The target is an antirestriction protein from Methylomonas.

Target sequence: MLENVDVPAVSSSLVADGNRLDFLPKYFGGIELMVTGEMLVYQTAETLCPDYKGGYWLFHELSNGGFYMAPDSDEPMRISVDGNWFDGVMSSDAAGIVITLFAVNRLIHTMHGRRNVDALIDRYHWLRAFAAEHADARLILAAID

Starting binder: MTKLEYYLKEIKEFIEEYKIQNANELSEEEIEEFVENVRTNTVYLLEPYLSEEEIEKINKLFR

Predicted complex (target, then binder):
Amino acid sequence: MLENVDVPAVSSSLVADGNRLDFLPKYFGGIELMVTGEMLVYQTAETLCPDYKGGYWLFHELSNGGFYMAPDSDEPMRISVDGNWFDGVMSSDAAGIVITLFAVNRLIHTMHGRRNVDALIDRYHWLRAFAAEHADARLILAAID
Amino acid sequence: MTKLEYYLKEIKEFIEEYKIQNANELSEEEIEEFVENVRTNTVYLLEPYLSEEEIEKINKLFR
């Protein structure tokens, strides 16, 4: 009998609407981190997505401890990152990963020395690990390069 | 106190502290823009969960 040694892939789980109040403080941290973090996600979406018009966002938990937020849309999103010479179209899920990585990175740098950001640093790296194995990893990694 | 009421109380308290801590470094306009962004984001977070009455309660909380 051949036995496989399972190496669990990082999975994502959608946060139910009734649990949304718990998501932001759990992953961003205390009140200042969560208020600022959420604001940075939406501002990053406005900056990177020329066609972004607001709307409802889905919250995702990762089995490795990461997280991300993504627009609730079945339509592809155009992402433009001038600093990386990237201009491309990806699913709203992949776009959410890109947006969250940029927003969390900005939050870490903004709050360094003001709040403990060690957990956010870990969560950034856990999301990046998930992104590297995502079906759209080529687009995501090119956007955040 | 419901989970929502506690959440809104925490945000309101944070906004008041933000105003105090930044009164000498930011203009009234910059502070007001921050407060409006917090209000808007709170509504976005909760909108499908909330009735119109609850949304109006949030809007009044920041006045």
């Amino acid at each position: 009998m051949l036995e496989n040694v399972d190496v669990p892939a990082v999975s994502s789980s959608l946060v139910a609407d009734g649990n949304r109040l718990d998501f932001l403080p759990k992953y961003f941290g205390g009140i200042e981190l969560m208020v600022t973090g959420e604001m940075l996600v939406y501002q990053t979406a406005e900056t990177l997505c020329p066609d972004y018009k607001g709307g409802y966002w889905l919250f995702h938990e990762l089995s490795n401890g990461g997280f991300y937020m993504a627009p609730d849309s079945d339509e592809p999103m155009r992402i433009s990152v001038d600093g990386n010479w990237f201009d491309g179209v990806m699913s709203s899920d992949a776009a959410g990963i890109v947006i969250t990585l940029f927003a969390v990175n900005r939050l870490i740098h903004t709050m360094h020395g003001r709040r403990n950001v060690d957990a956010l640093i870990d969560r950034y790296h856990w999301l990046r690990a998930f992104a590297a194995e995502h079906a759209d990893a080529r687009l995501i990694l090119a956007a955040i390069d | 106190m419901t989970k929502l009421e506690y959440y809104l109380k925490e945000i309101k308290e944070f906004i008041e502290e933000y105003k105090i801590q930044n009164a000498n470094e930011l203009s009234e306009e910059e502070i007001e823009e921050f407060v409006e962004n917090v209000r808007t984001n709170t509504v976005y977070l909760l909108e499908p969960y909330l009735s119109e009455e609850e949304i109006e309660k949030i809007n009044k909380l920041f006045r």

Every structure here is predicted, and every gain or loss in binding comes from a computational assessment of those structures, not from measurement.

What happens when I11Y puts a tyrosine into the binder's first helix?

Prediction: The change is computed to be strongly unfavorable. I11 only grazes the target's I31 and M34, and with tyrosine there the binder cannot be placed reliably. Light contact need not mean spare room, and the ring may simply not fit. The starting design remains the parent, the best design so far and the one on which each new variant is built.

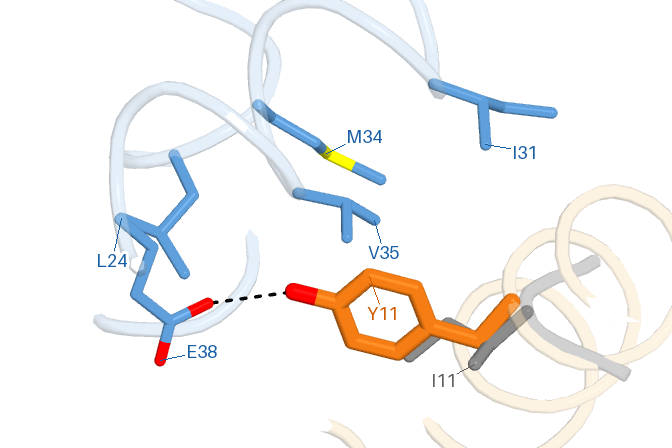
I11Y, with the old side chain in gray, the new one in orange, and target residues L24, I31, M34, V35 and E38 in blue. The close-ups each come from a single predicted structure, whose polar contacts are dashed; a bond that most other predictions lack is treated as absent in the text.

How does P48D, an aspartate for the proline in the second helix, affect binding?

Prediction: Computed binding is about the same, and the change is not kept. Like proline, aspartate rests against the target's Y56, but it also brings its negative charge near the target's D17. Binder V38 meanwhile trades target V35 for M39. Repulsion may cancel any benefit of removing a proline from a helix.

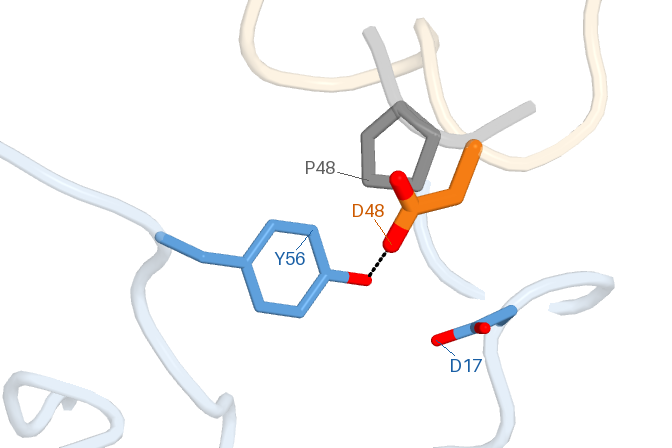
P48D beside target residues D17 and Y56.

What if F34A trims a second-helix phenylalanine to alanine?

Prediction: This is predicted to weaken binding greatly. F34 lies against the target's M39, whose flexible, sulfur-containing side chain suits an aromatic partner. The variant has no dependable bound arrangement, suggesting that the ring helps anchor the helix.

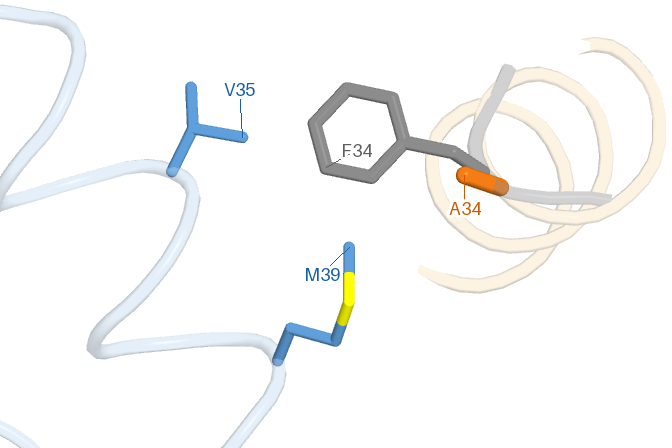
F34A laid onto the parent's pose, with target residues V35 and M39.

How does the binder fare with L4F, near the start of its first helix?

Prediction: The substitution is computed to be unfavorable. L4 makes only glancing contact with the target's L21, and the variant's placement is uncertain. A rigid ring may fit here less well than leucine, though there are no trustworthy new contacts to show it.

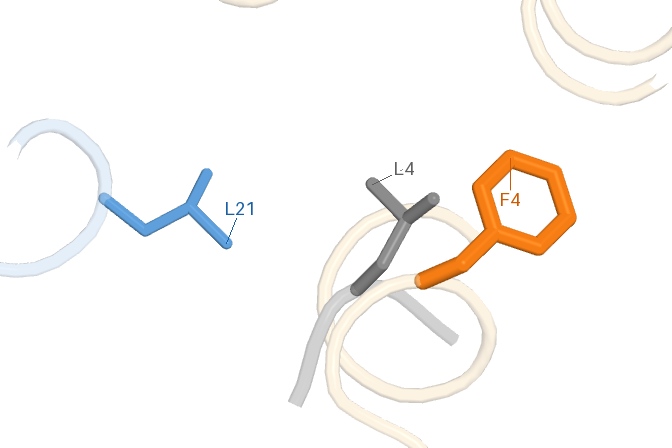
L4F overlaid on the parent's pose, next to target L21.

What does a long, positively charged side chain do in P48R?

Prediction: P48R is predicted to strengthen binding, and this variant becomes the parent. Arginine keeps the contact with target Y56 and adds a salt bridge to target D72. Binder E47 also settles against Y56, while binder V38 loses contact with target V35. Since aspartate brings no gain here, the benefit probably comes from reach and complementary charge more than from removing proline.

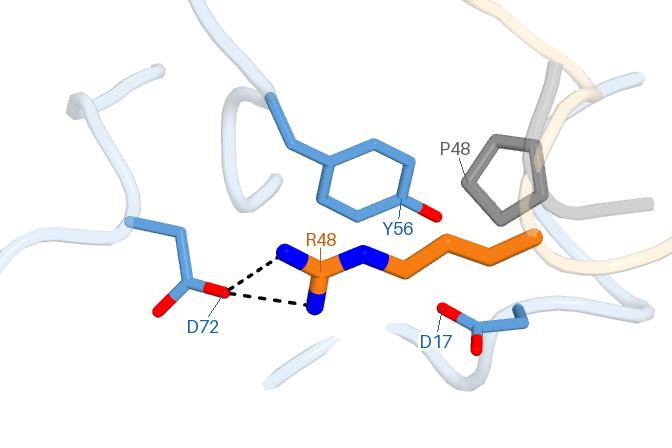
P48R among target residues D17, Y56 and D72.

Next door, what follows from E47N?

Prediction: Binding is predicted to weaken. E47 leans on the target's Y56, whereas asparagine finds no lasting partner on the target. It is one carbon shorter and may fail to reach the ring, although the lost charge could also matter.

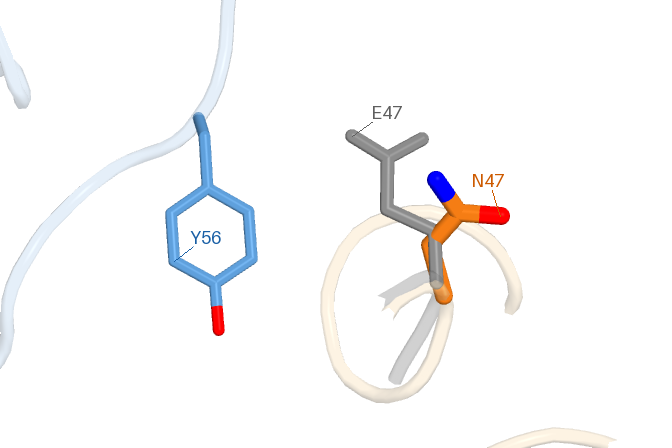
E47N near target Y56.

What if R48L replaces the arginine with a hydrophobic leucine?

Prediction: The result is computed to be highly unfavorable. Position 48 loses both the salt bridge to target D72 and the contact with target Y56. The effects spread: binder E47 leaves Y56, and binder L45 loses its packing and backbone hydrogen bond with target R20. A new contact between binder Y49 and R20 apparently cannot compensate.

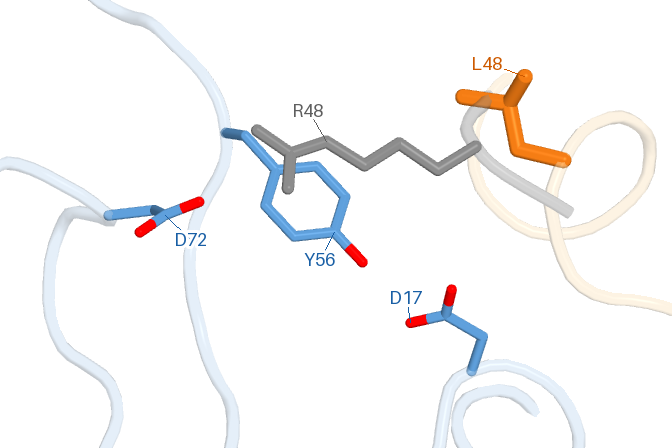
R48L with target residues D17, Y56 and D72.

How does the second helix respond when L45A shortens a leucine?

Prediction: Predicted binding is essentially unchanged, so the parent keeps L45. Leucine nestles among the target's R20, L24 and F59, while alanine retains only the backbone hydrogen bond to R20, which needs no particular side chain. New contacts, binder I11 with target M34 and binder V38 with target V35, may offset the lost packing.

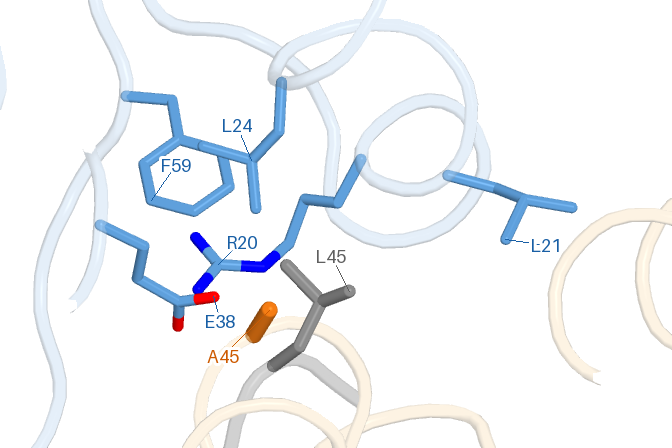
L45A with target residues R20, L21, L24, E38 and F59.

What comes of F14V, a small branched side chain in place of a first-helix ring?

Prediction: F14V is predicted to weaken binding sharply. F14 spans I31, E32 and V35 on a target helix, and with valine no convincing complex emerges. Valine is hydrophobic too, but is probably too short to cover that surface.

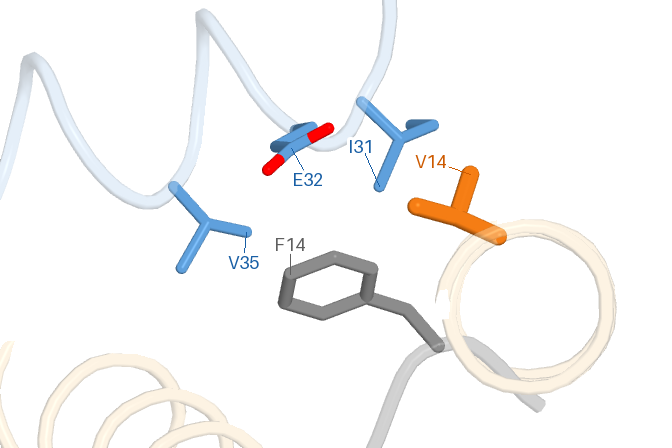
F14V facing target residues I31, E32 and V35.

How does tryptophan fare in I11W?

Prediction: It is computed to be very unfavorable. In this parent I11 sits against the target's I31, and with tryptophan the binder's position becomes uncertain. Together with I11Y, this suggests that the site cannot accommodate a large ring.

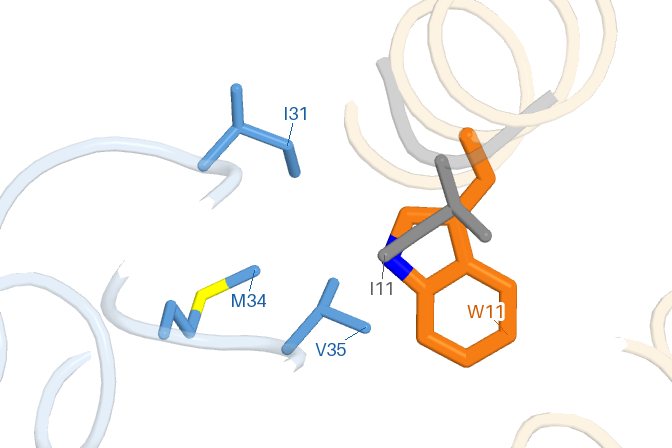
I11W laid onto the parent's pose, with target residues I31, M34 and V35.

What happens when E10L exchanges a first-helix charge for a nonpolar side chain?

Prediction: The exchange is computed to be roughly neutral and is not carried forward. Glutamate and leucine alike only brush the target's I31. Position 10 seems too peripheral for added hydrophobicity to bury much surface.

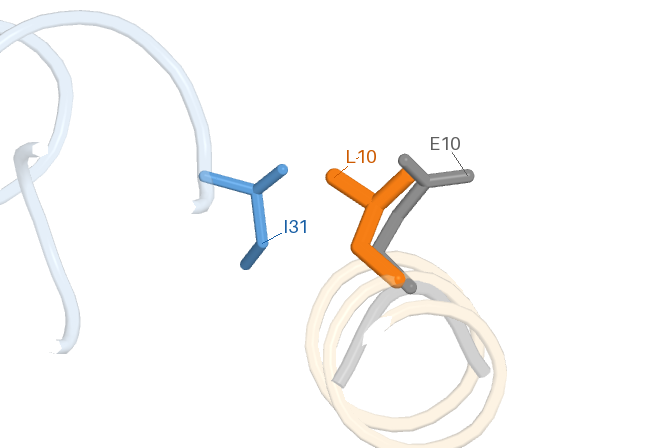
E10L beside target I31.

What is the effect of adding a hydroxyl with F14Y?

Prediction: The change is computed to be favorable, and it joins P48R in the parent. Tyrosine covers the same target residues as phenylalanine: I31, E32 and V35. Its polar tip might suit the surroundings of E32, but no new hydrogen bond appears, and the contacts do not explain the gain.

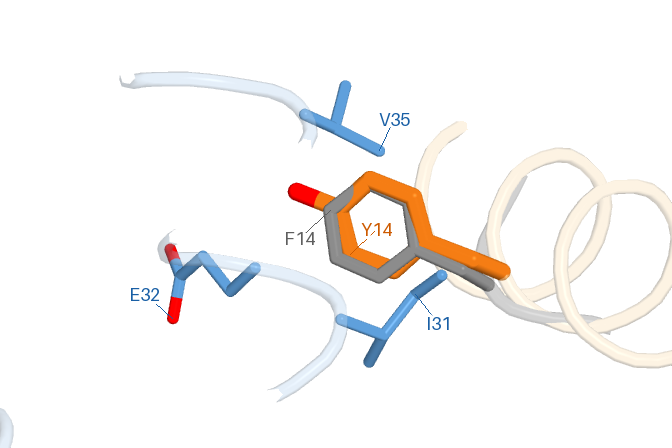
F14Y facing target residues I31, E32 and V35.

What if I11T makes position 11 smaller and more polar?

Prediction: Threonine is predicted to weaken binding greatly. It branches as isoleucine does, but the firm contact with the target's I31 dwindles to a light touch. With both larger rings also disfavored, this position appears to need a nonpolar side chain of closely matched size.

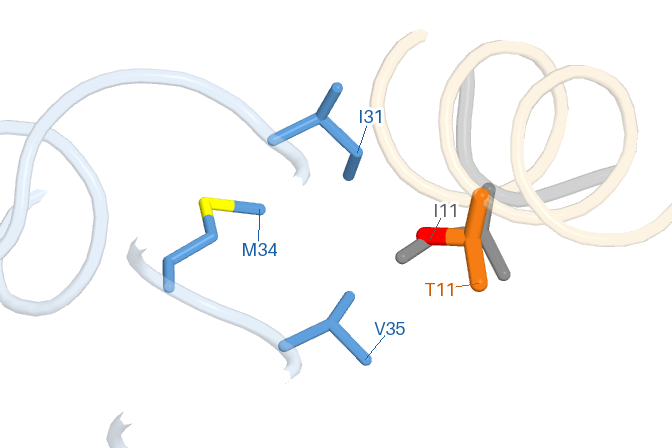
I11T near target residues I31, M34 and V35.

What is the effect of removing a hydroxyl from the second helix with Y49F?

Prediction: Removing it is computed to be unfavorable. Y49 lies across D17 and G18 in a target loop, while phenylalanine meets only D17. The hydroxyl plausibly extends the ring's reach and suits this polar stretch of the target.

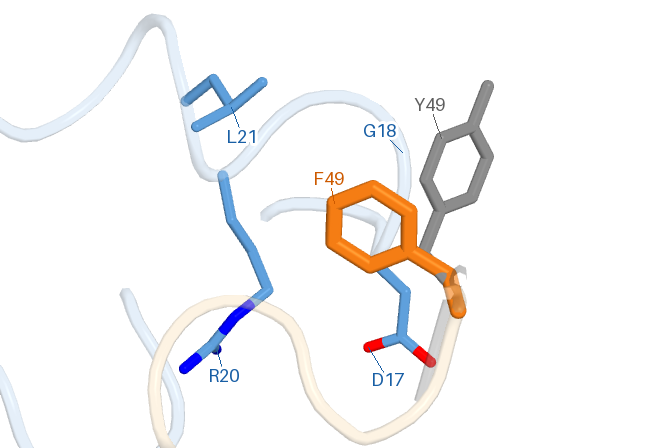
Y49F with target residues D17, G18, R20 and L21.

How does K3N, at the beginning of the first helix, turn out?

Prediction: Binding is predicted to be much weaker. K3 runs alongside the target's L21 and D22 and forms a salt bridge with D22. Short, neutral asparagine cannot supply that charge pair, and the variant has no well-defined position on the target. The lysine probably secures this end of the helix.

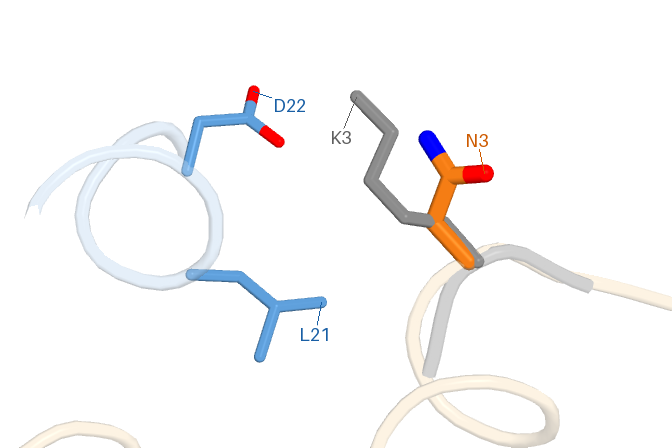
K3N overlaid on the parent's pose, with target residues L21 and D22.

What happens when Y44R swaps a second-helix ring for arginine?

Prediction: The swap is predicted to strengthen binding, so the parent now carries it along with F14Y and P48R. Y44 hydrogen-bonds through its backbone to target R20. Arginine instead lies against the target's Y42 and Y56 and hydrogen-bonds to the backbone of target G55. Its flat, charged tip suits both aromatic rings and backbone carbonyls, which may explain the gain.

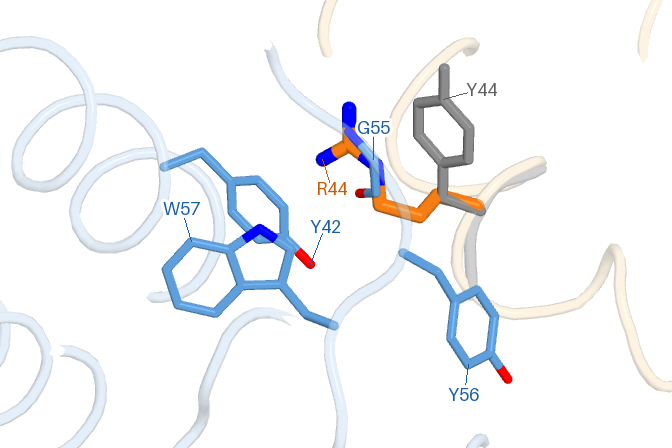
Y44R among target residues Y42, G55, Y56 and W57.

How does a flexible methionine compare with tyrosine in Y14M?

Prediction: Methionine is computed to be strongly unfavorable. It still reaches the target's I31 and V35 but loses E32. Taken with the valine result, this suggests that position 14 needs the broad face of an aromatic ring and that hydrophobicity alone is not enough.

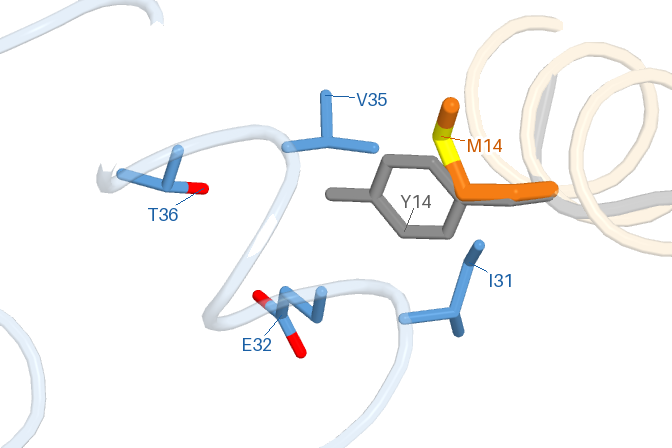
Y14M with target residues I31, E32, V35 and T36.

What if V38F enlarges a hydrophobic residue in the second helix?

Prediction: This is predicted to weaken binding severely. V38 touches the target's M39, whereas phenylalanine meets target I31 and V35, and the binder shifts. Binder Y7 and E10 gain contact with target I31, and Y7 hydrogen-bonds to the backbone of target L21. However, binder L4 leaves L21, and binder Y14 and F34 both lose target V35. The new ring seems to displace contacts worth more than those it creates.

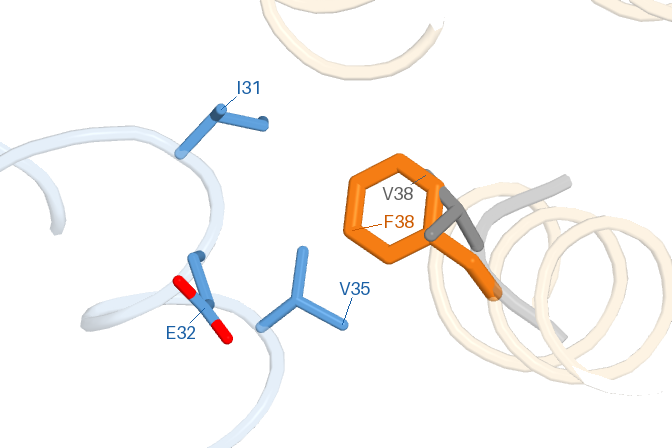
V38F with the parent laid onto the new pose, beside target residues I31, E32 and V35.

How does the binder fare with a compact valine in R48V?

Prediction: The change is computed to be highly unfavorable, and arginine stays. Valine preserves contact with the target's D17 and Y56 but cannot form the salt bridge to target D72, and binder R44 loses its hold on Y56. As with leucine, the charge pair and a neighbor's packing go together, so both may contribute.

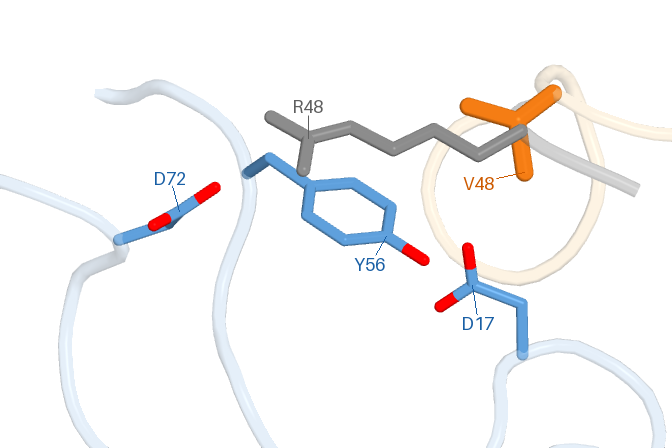
R48V with target residues D17, Y56 and D72.

The best design overall combines F14Y, Y44R and P48R. It is predicted to bind far more strongly than the starting binder, and its interface is modelled with confidence.

Final binder: MTKLEYYLKEIKEYIEEYKIQNANELSEEEIEEFVENVRTNTVRLLERYLSEEEIEKINKLFR

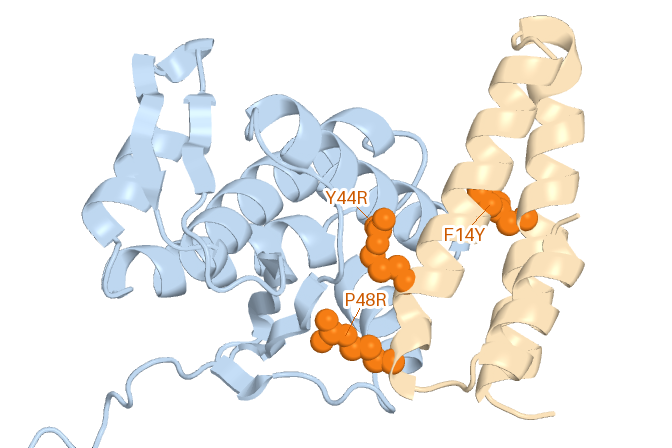
The final complex, with the target in pale blue, the binder in pale orange and the side chains that differ from the start as orange spheres.

Against this target, the predictions favor a closely fitted hydrophobic patch over the target's I31, V35 and M39. On the binder, that means an aromatic ring at 14, preferably tyrosine, a phenylalanine at 34, and the more compact I11 and V38. Binder Y7, against target L21 and M34, and binder N41, against target E38 and Y42, also belong to the interface, though no variant tests them.

Around that patch, the predictions favor long, positive side chains on the binder: K3 for target D22, R48 for target D72, and R44 for the target's Y42, Y56 and G55 backbone. They also favor keeping binder L4 by target L21, binder E47 on target Y56, and binder Y49 across target D17 and G18. Binder positions 10 and 45 look more forgiving, each tolerating the one change tried.

The changes to avoid, by these predictions, are rings at binder positions 4, 11 and 38, a small polar residue at 11, loss of the ring at 14 or 34, and neutral replacements for the salt-bridging residues at 3 and 48.